# Shaping a minibinder against a cytochrome c domain

Our target is a cytochrome c domain-containing protein from Pseudomonadota, and the binder is a miniprotein of 64 residues.

Target sequence: MLASEPGAARLASLCLLMALAPFAGAQQPANAKLTQCFTCHGQDGLAKVPDAPNLAGQNESYVVKALQDYRSGARKHEVMSMMAKPLSDADIAQAAAYFSGIQIEVKKTR

Starting binder: GKFVLRTTKGREVVYDFEELVREYGLSERLARRVEQTLSLINGMEYSEEDMEEVERMIREDLQQ

This is the structural model for those sequences.
């Protein structure tokens, strides 16, 4: 009789509510166009090809303006002019925030 | 090798690099630049208007 107390059923209901907390852990997907930047500029913002600059720690407003200028044709580069064309303003803002947020430290020369 | 660009309307534009080298008589240096450019933009999707501009840019590169 005590083993069938209504309190055990109520505790089971509370456990079900706790199981729903993982839904808050759903992350927004990374910008798919941002991963295209990594091929040349590196995920760490350190360039992987000779013709691409490092972007790690670059000024955010500079990256925004550079990408806007490539997209509009005000700034020209054989590759970046084509890469910037499909970028929305949101894509540009996300790329600029990403690379400018990479922390850098200058090491002393020997 | 073949490089494929797509439009948002589903049109494909295909560049066959070996054909481009022969057709335009690309120098070794220009051929390397063109191949590098095509490799980097391979698989990208453009609006129809932007695709026209990208195609124009590629044509200009081929004629340097």
């Amino acid at each position: 009789m005590l083993a069938s107390e209504p309190g055990a059923a109520r505790l089971a209901s509370l456990c079900l509510l706790m199981a729903l907390a993982p839904f808050a852990g759903a992350q927004q997907p990374a910008n798919a166009k941002l991963t295209q930047c990594f091929t040349c500029h590196g995920q760490d913002g350190l360039a992987k090809v000779p013709d691409a600059p490092n972007l790690a720690g670059q000024n955010e407003s500079y990256v925004v303006k550079a990408l806007q200028d490539y997209r509009s044709g005000a700034r020209k580069h054989e590759v970046m002019s084509m890469m910037a064309k499909p970028l929305s303003d949101a894509d540009i803002a996300q790329a600029a925030a990403y690379f400018s947020g990479i922390q850098i430290e200058v090491k002393k020369t020997r | 090798g073949k490089f494929v660009l797509r439009t948002t309307k589903g049109r494909e534009v295909v560049y066959d690099f070996e054909e481009l080298v022969r057709e335009y008589g690309l120098s070794e240096r220009l051929a390397r630049r063109v191949e590098q450019t095509l490799s980097l933009i391979n698989g990208m999707e453009y609006s129809e208007e932007d695709m026209e501009e990208v195609e124009r840019m590629i044509r200009e590169d081929l004629q340097q």

The site on the target combines the helical residues Q36, T39, C40, V79, S81, M82, M83 and K85 with the loop residues V49, E78 and P86. The binder faces it with helix 2, helix 3 and the loop between them.

Every structure and outcome here comes from computation, not from an assay. We compare each variant with the working design, the best so far, and carry its substitutions forward only if it does better.

## The binder's loops and helix 3

We begin with M44Y+Y46E, and the modelled interface deteriorates. In the starting binder, M44 rests against target M83 and P86, while Y46 lies against target K85 and P86 and hydrogen-bonds to the backbone of target M82. The variant cannot be placed reliably on the target. Losing the tyrosine's contacts is a plausible cause, but we cannot separate the two substitutions.

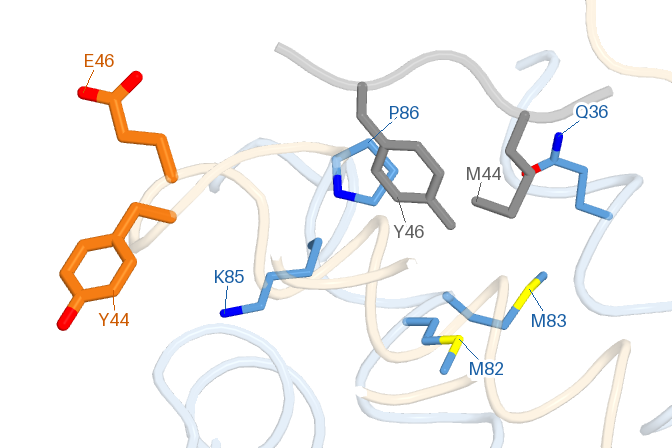
M44Y+Y46E laid onto the earlier pose, with old side chains in gray, new ones in orange, and target Q36, M82, M83, K85 and P86 in blue. These views use one predicted model apiece and draw its polar contacts as dashes; the text goes by what most predictions agree on, which may be fewer bonds.

With K9S, computed binding stays about level. Neither lysine nor serine makes lasting contact with the target from this loop position, so K9 stays.

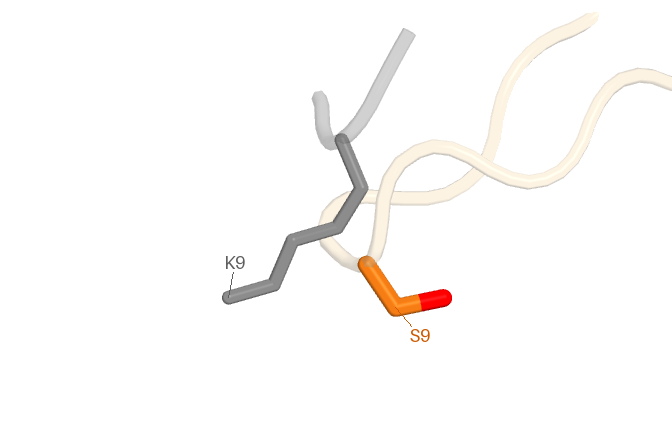
K9S, with no target residue close enough to draw.

E53P sends computed binding down. The glutamate only grazes target K85, and the variant's pose is uncertain. Proline lacks the backbone NH that a helix uses for hydrogen bonding, so a disturbed helix 3 seems a likelier cause than the lost contact.

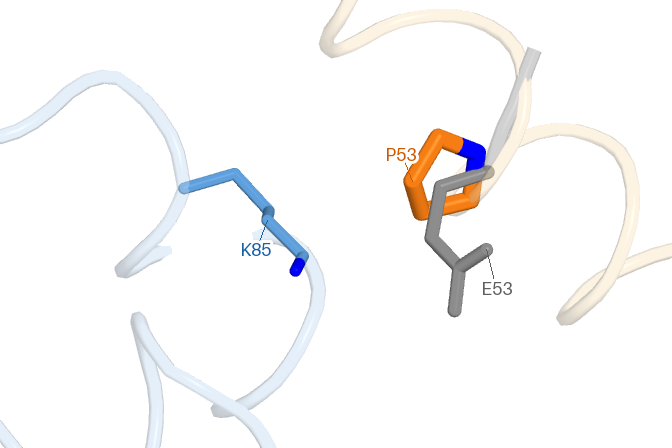
E53P laid onto the earlier pose, with target K85.

One turn along, we try M57F, and the modelled interface deteriorates. The binder's methionine lies against target S81 and M82; with phenylalanine, no dependable pose emerges. A rigid ring may not fit where a flexible chain does.

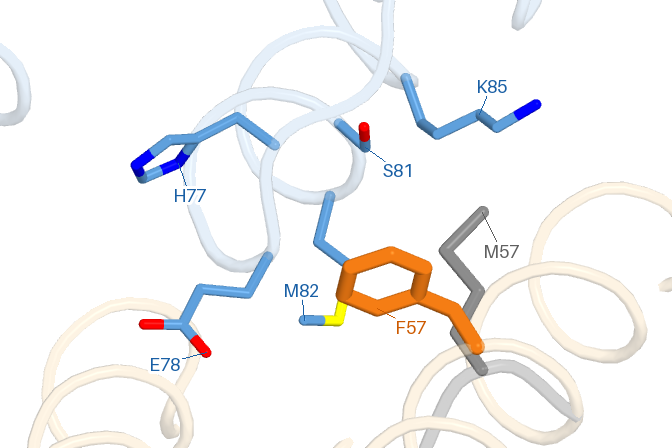
M57F, with target H77, E78, S81, M82 and K85.

Back in the connecting loop, E45R leaves computed binding essentially unchanged. Both side chains merely brush target P86, which suggests that charge matters little here. Binder E53 gains contact with target K85, to no clear benefit, and we are still working from the starting design.

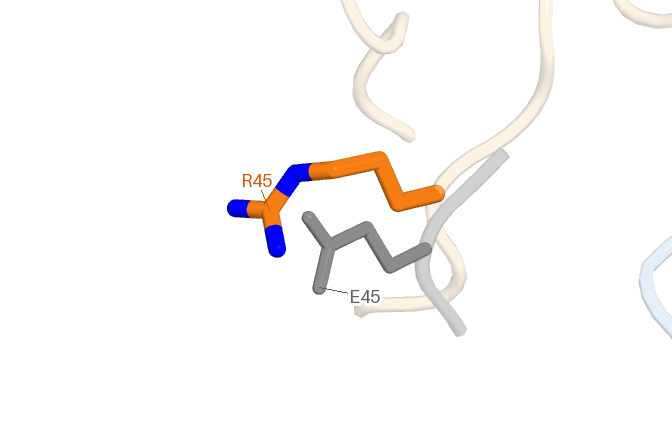
E45R, with no target residue near enough to show.

## Around target E78 and V79

With D61L, the modelled interface improves. The binder's aspartate puts a negative charge close to target E78, itself negative, whereas leucine is neutral and hardly reaches it. The gain probably comes from relieving repulsion more than from new packing. L61 joins the working design.

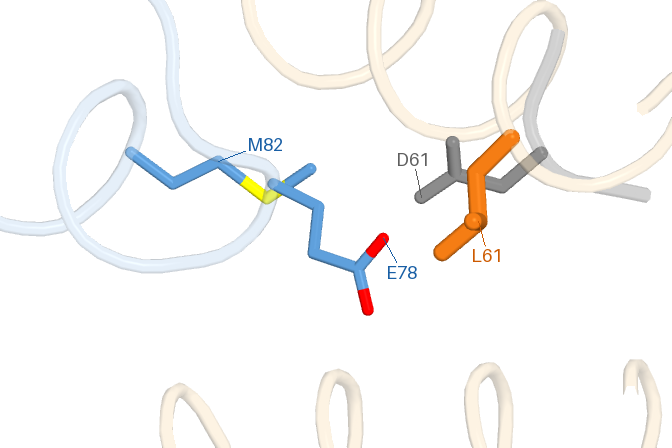
D61L, with target E78 and M82.

On helix 2, L40V makes computed binding go up. Leucine contacts target C40 and V79; valine keeps V79 and trades C40 for target M83. A side chain that branches close to the backbone may sit better on this nonpolar patch. We carry V40 forward alongside L61.

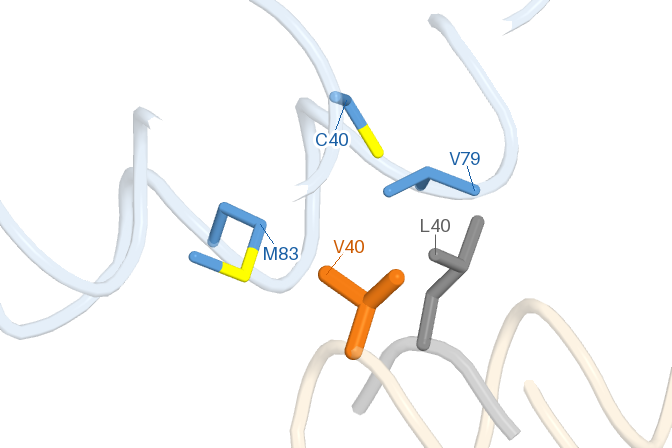
L40V, with target C40, V79 and M83.

## Along target S81 to P86

Next comes M57V, and computed binding goes down sharply. Valine still touches target M82 but no longer reaches S81. Binder T37 and I58 both lose target M82, and T37 also loses target V79. New contacts from binder T37 and L61 to target E78 do not compensate. Shortening this one side chain seems to unsettle the surrounding packing.

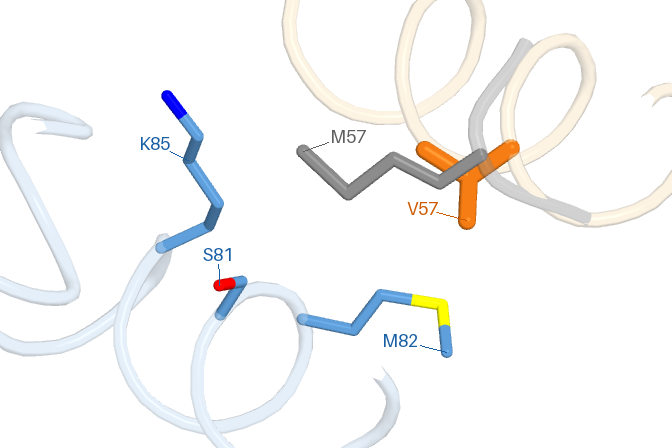
M57V, with target S81, M82 and K85.

Under Y46I, the modelled interface deteriorates badly. Tyrosine offers a ring to target K85 and P86 and a hydrogen bond to the backbone of target M82. Isoleucine has no hydroxyl and only skims P86. Although binder V54 picks up target K85, that apparently cannot replace the tyrosine's two roles.

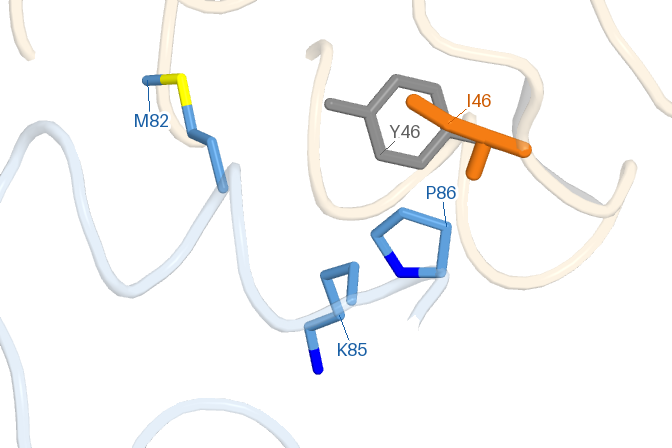
Y46I, with target M82, K85 and P86.

For M57Q, computed binding goes down. Glutamine is about as long as methionine, but it is polar and scarcely meets target S81 and M82. Binder E53 also loses the packing and salt bridge it has with target K85 in the working design. Taken with phenylalanine and valine, this suggests that the position needs reach, flexibility and nonpolar character together.

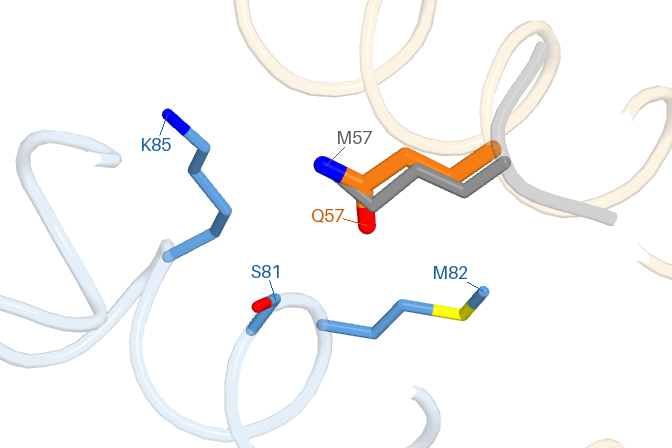
M57Q, with target S81, M82 and K85.

## The target's charges, E78 and K85

When we make R33A, computed binding goes down steeply. The binder's arginine forms a salt bridge with target E78, while alanine, short and uncharged, holds no stable contact with the target. Losing that charge pair is the likely cause.

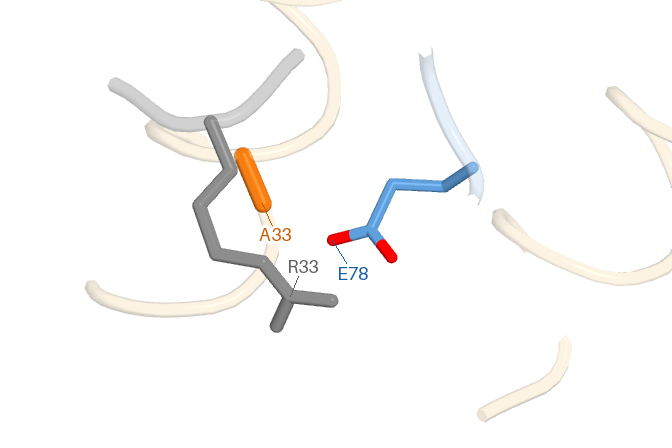
R33A, with target E78.

With D50Y, the modelled interface deteriorates severely. The aspartate sits against target K85, and the variant has no trustworthy pose. The ring may be too bulky, or the negative charge near the lysine may be missed; the contacts cannot tell us which.

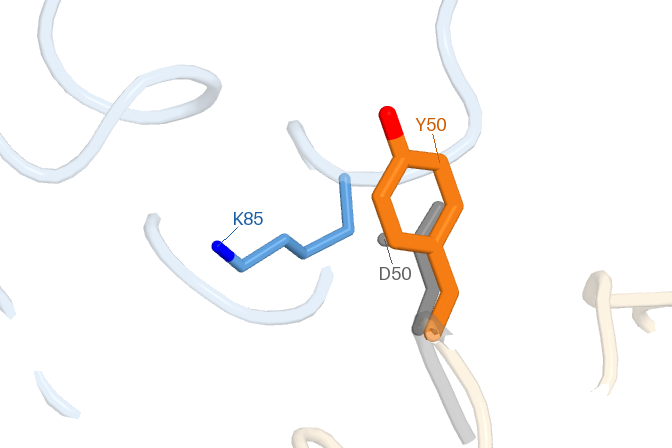
D50Y, with target K85.

## The binder's helix 2

Now take Q36F+V40I: the modelled interface improves. Binder Q36 only grazes target V49, whereas phenylalanine settles against both V49 and V79. At binder position 40, isoleucine keeps target M83 and exchanges target V79 for C40. Together they appear to cover the nonpolar patch more fully, though neither can take the credit alone. Both enter the working design, with L61 retained.

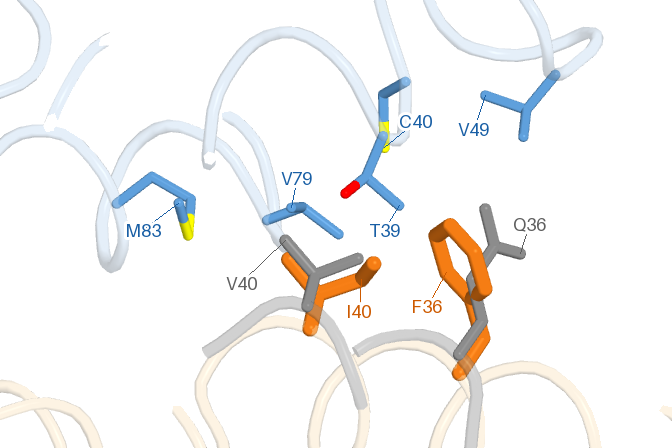
Q36F+V40I, with target T39, C40, V49, V79 and M83.

R33H drives computed binding far down. Histidine hydrogen-bonds to target E78, as binder Q64 now does too, but the salt bridge is gone, and binder F36 and T37 lose target V79. A shorter, mostly neutral side chain seems a poor stand-in for arginine.

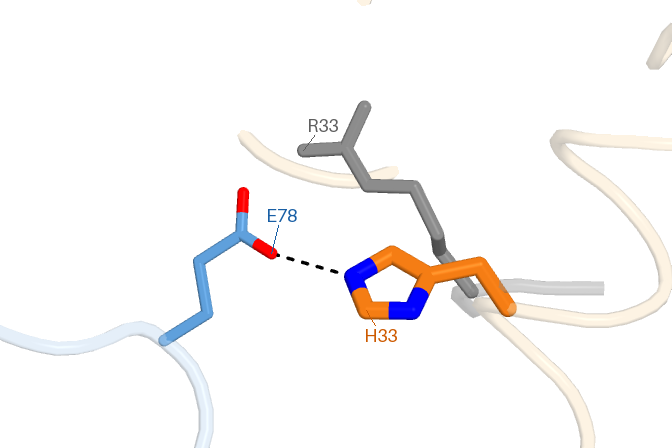
R33H, with target E78.

The modelled interface deteriorates with F36V. The ring spans target V49 and V79, while valine keeps no consistent contact. Since binder I40 is unchanged, this supports a contribution from the phenylalanine itself, probably through its reach.

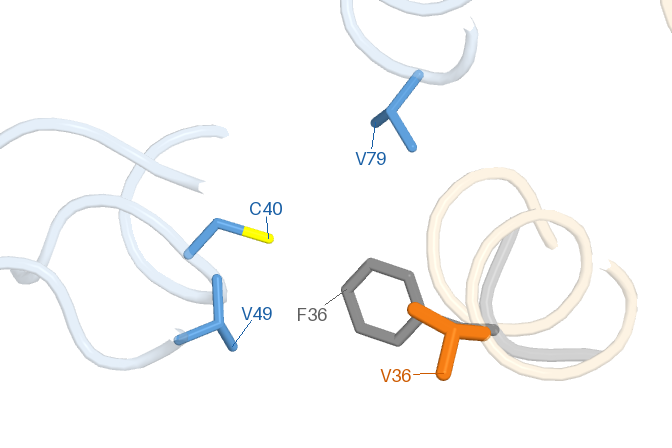
F36V, with target C40, V49 and V79.

## Facing target M82 and E78

On helix 3 we try I58W, and computed binding goes down a long way. Tryptophan contacts target M82 just as isoleucine does, but binder T37 loses its own contact with that methionine. The large ring may crowd a space that several binder side chains share.

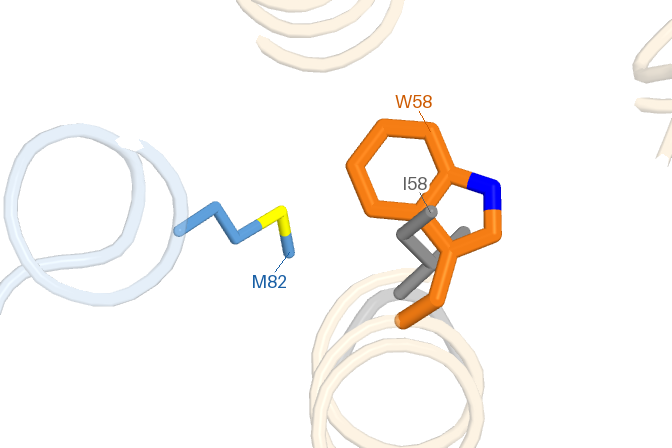
I58W, with target M82.

With R33Y, the modelled interface deteriorates greatly. Tyrosine lies against target E78 and hydrogen-bonds to it, and binder Q64 bonds to it as well, yet there is no salt bridge. Alanine, histidine and tyrosine all point to one inference: arginine's positive charge matters here, and neutral contacts do not replace it.

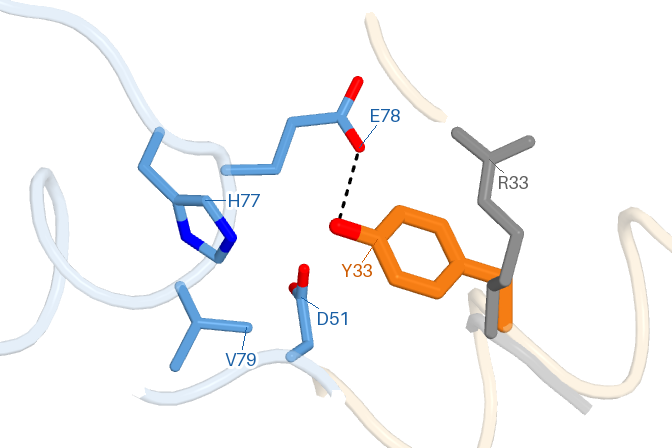
R33Y, with target D51, H77, E78 and V79.

## The interface as a whole

The best design overall is the starting binder with Q36F+L40I+D61L. Its computed binding is far above that of the start, and its interface is predicted with confidence.

Final binder: GKFVLRTTKGREVVYDFEELVREYGLSERLARRVEFTLSIINGMEYSEEDMEEVERMIRELLQQ

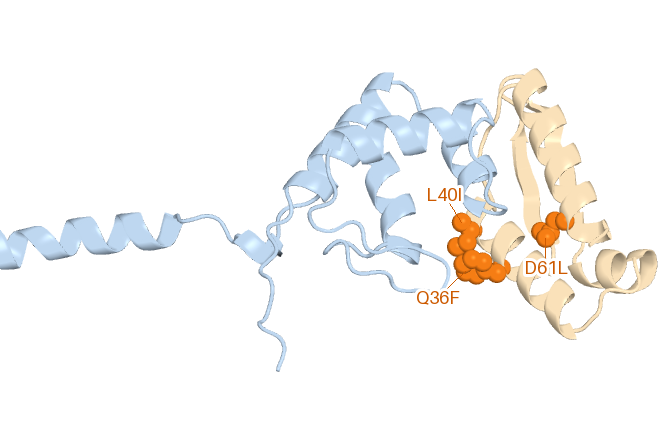
The final complex, with the target in pale blue, the binder in pale orange, and side chains that differ from the start as orange spheres.

So what does this target want? The predictions favor a snug, largely nonpolar pocket around target M82, built from binder T37, I41, V54, M57 and I58, with flexible methionine at 57 and a side chain of moderate size at 58. Beside it, they favor an aromatic ring at binder position 36 to reach target V49 and V79, and a beta-branched nonpolar residue at binder position 40 against target M83. In the binder's loop, they favor tyrosine at 46 for both its ring and its hydrogen bond, with M44 alongside on target M83 and P86.

For the charges, the predictions favor arginine at binder position 33 opposite target E78, and a neutral residue at binder position 61. Binder D50 and E53 are best left in place beside target K85. What they disfavor is a negative charge next to target E78, a neutral replacement for the arginine, proline within helix 3, a short or polar side chain at binder position 57, and bulky rings at binder positions 50, 57 and 58.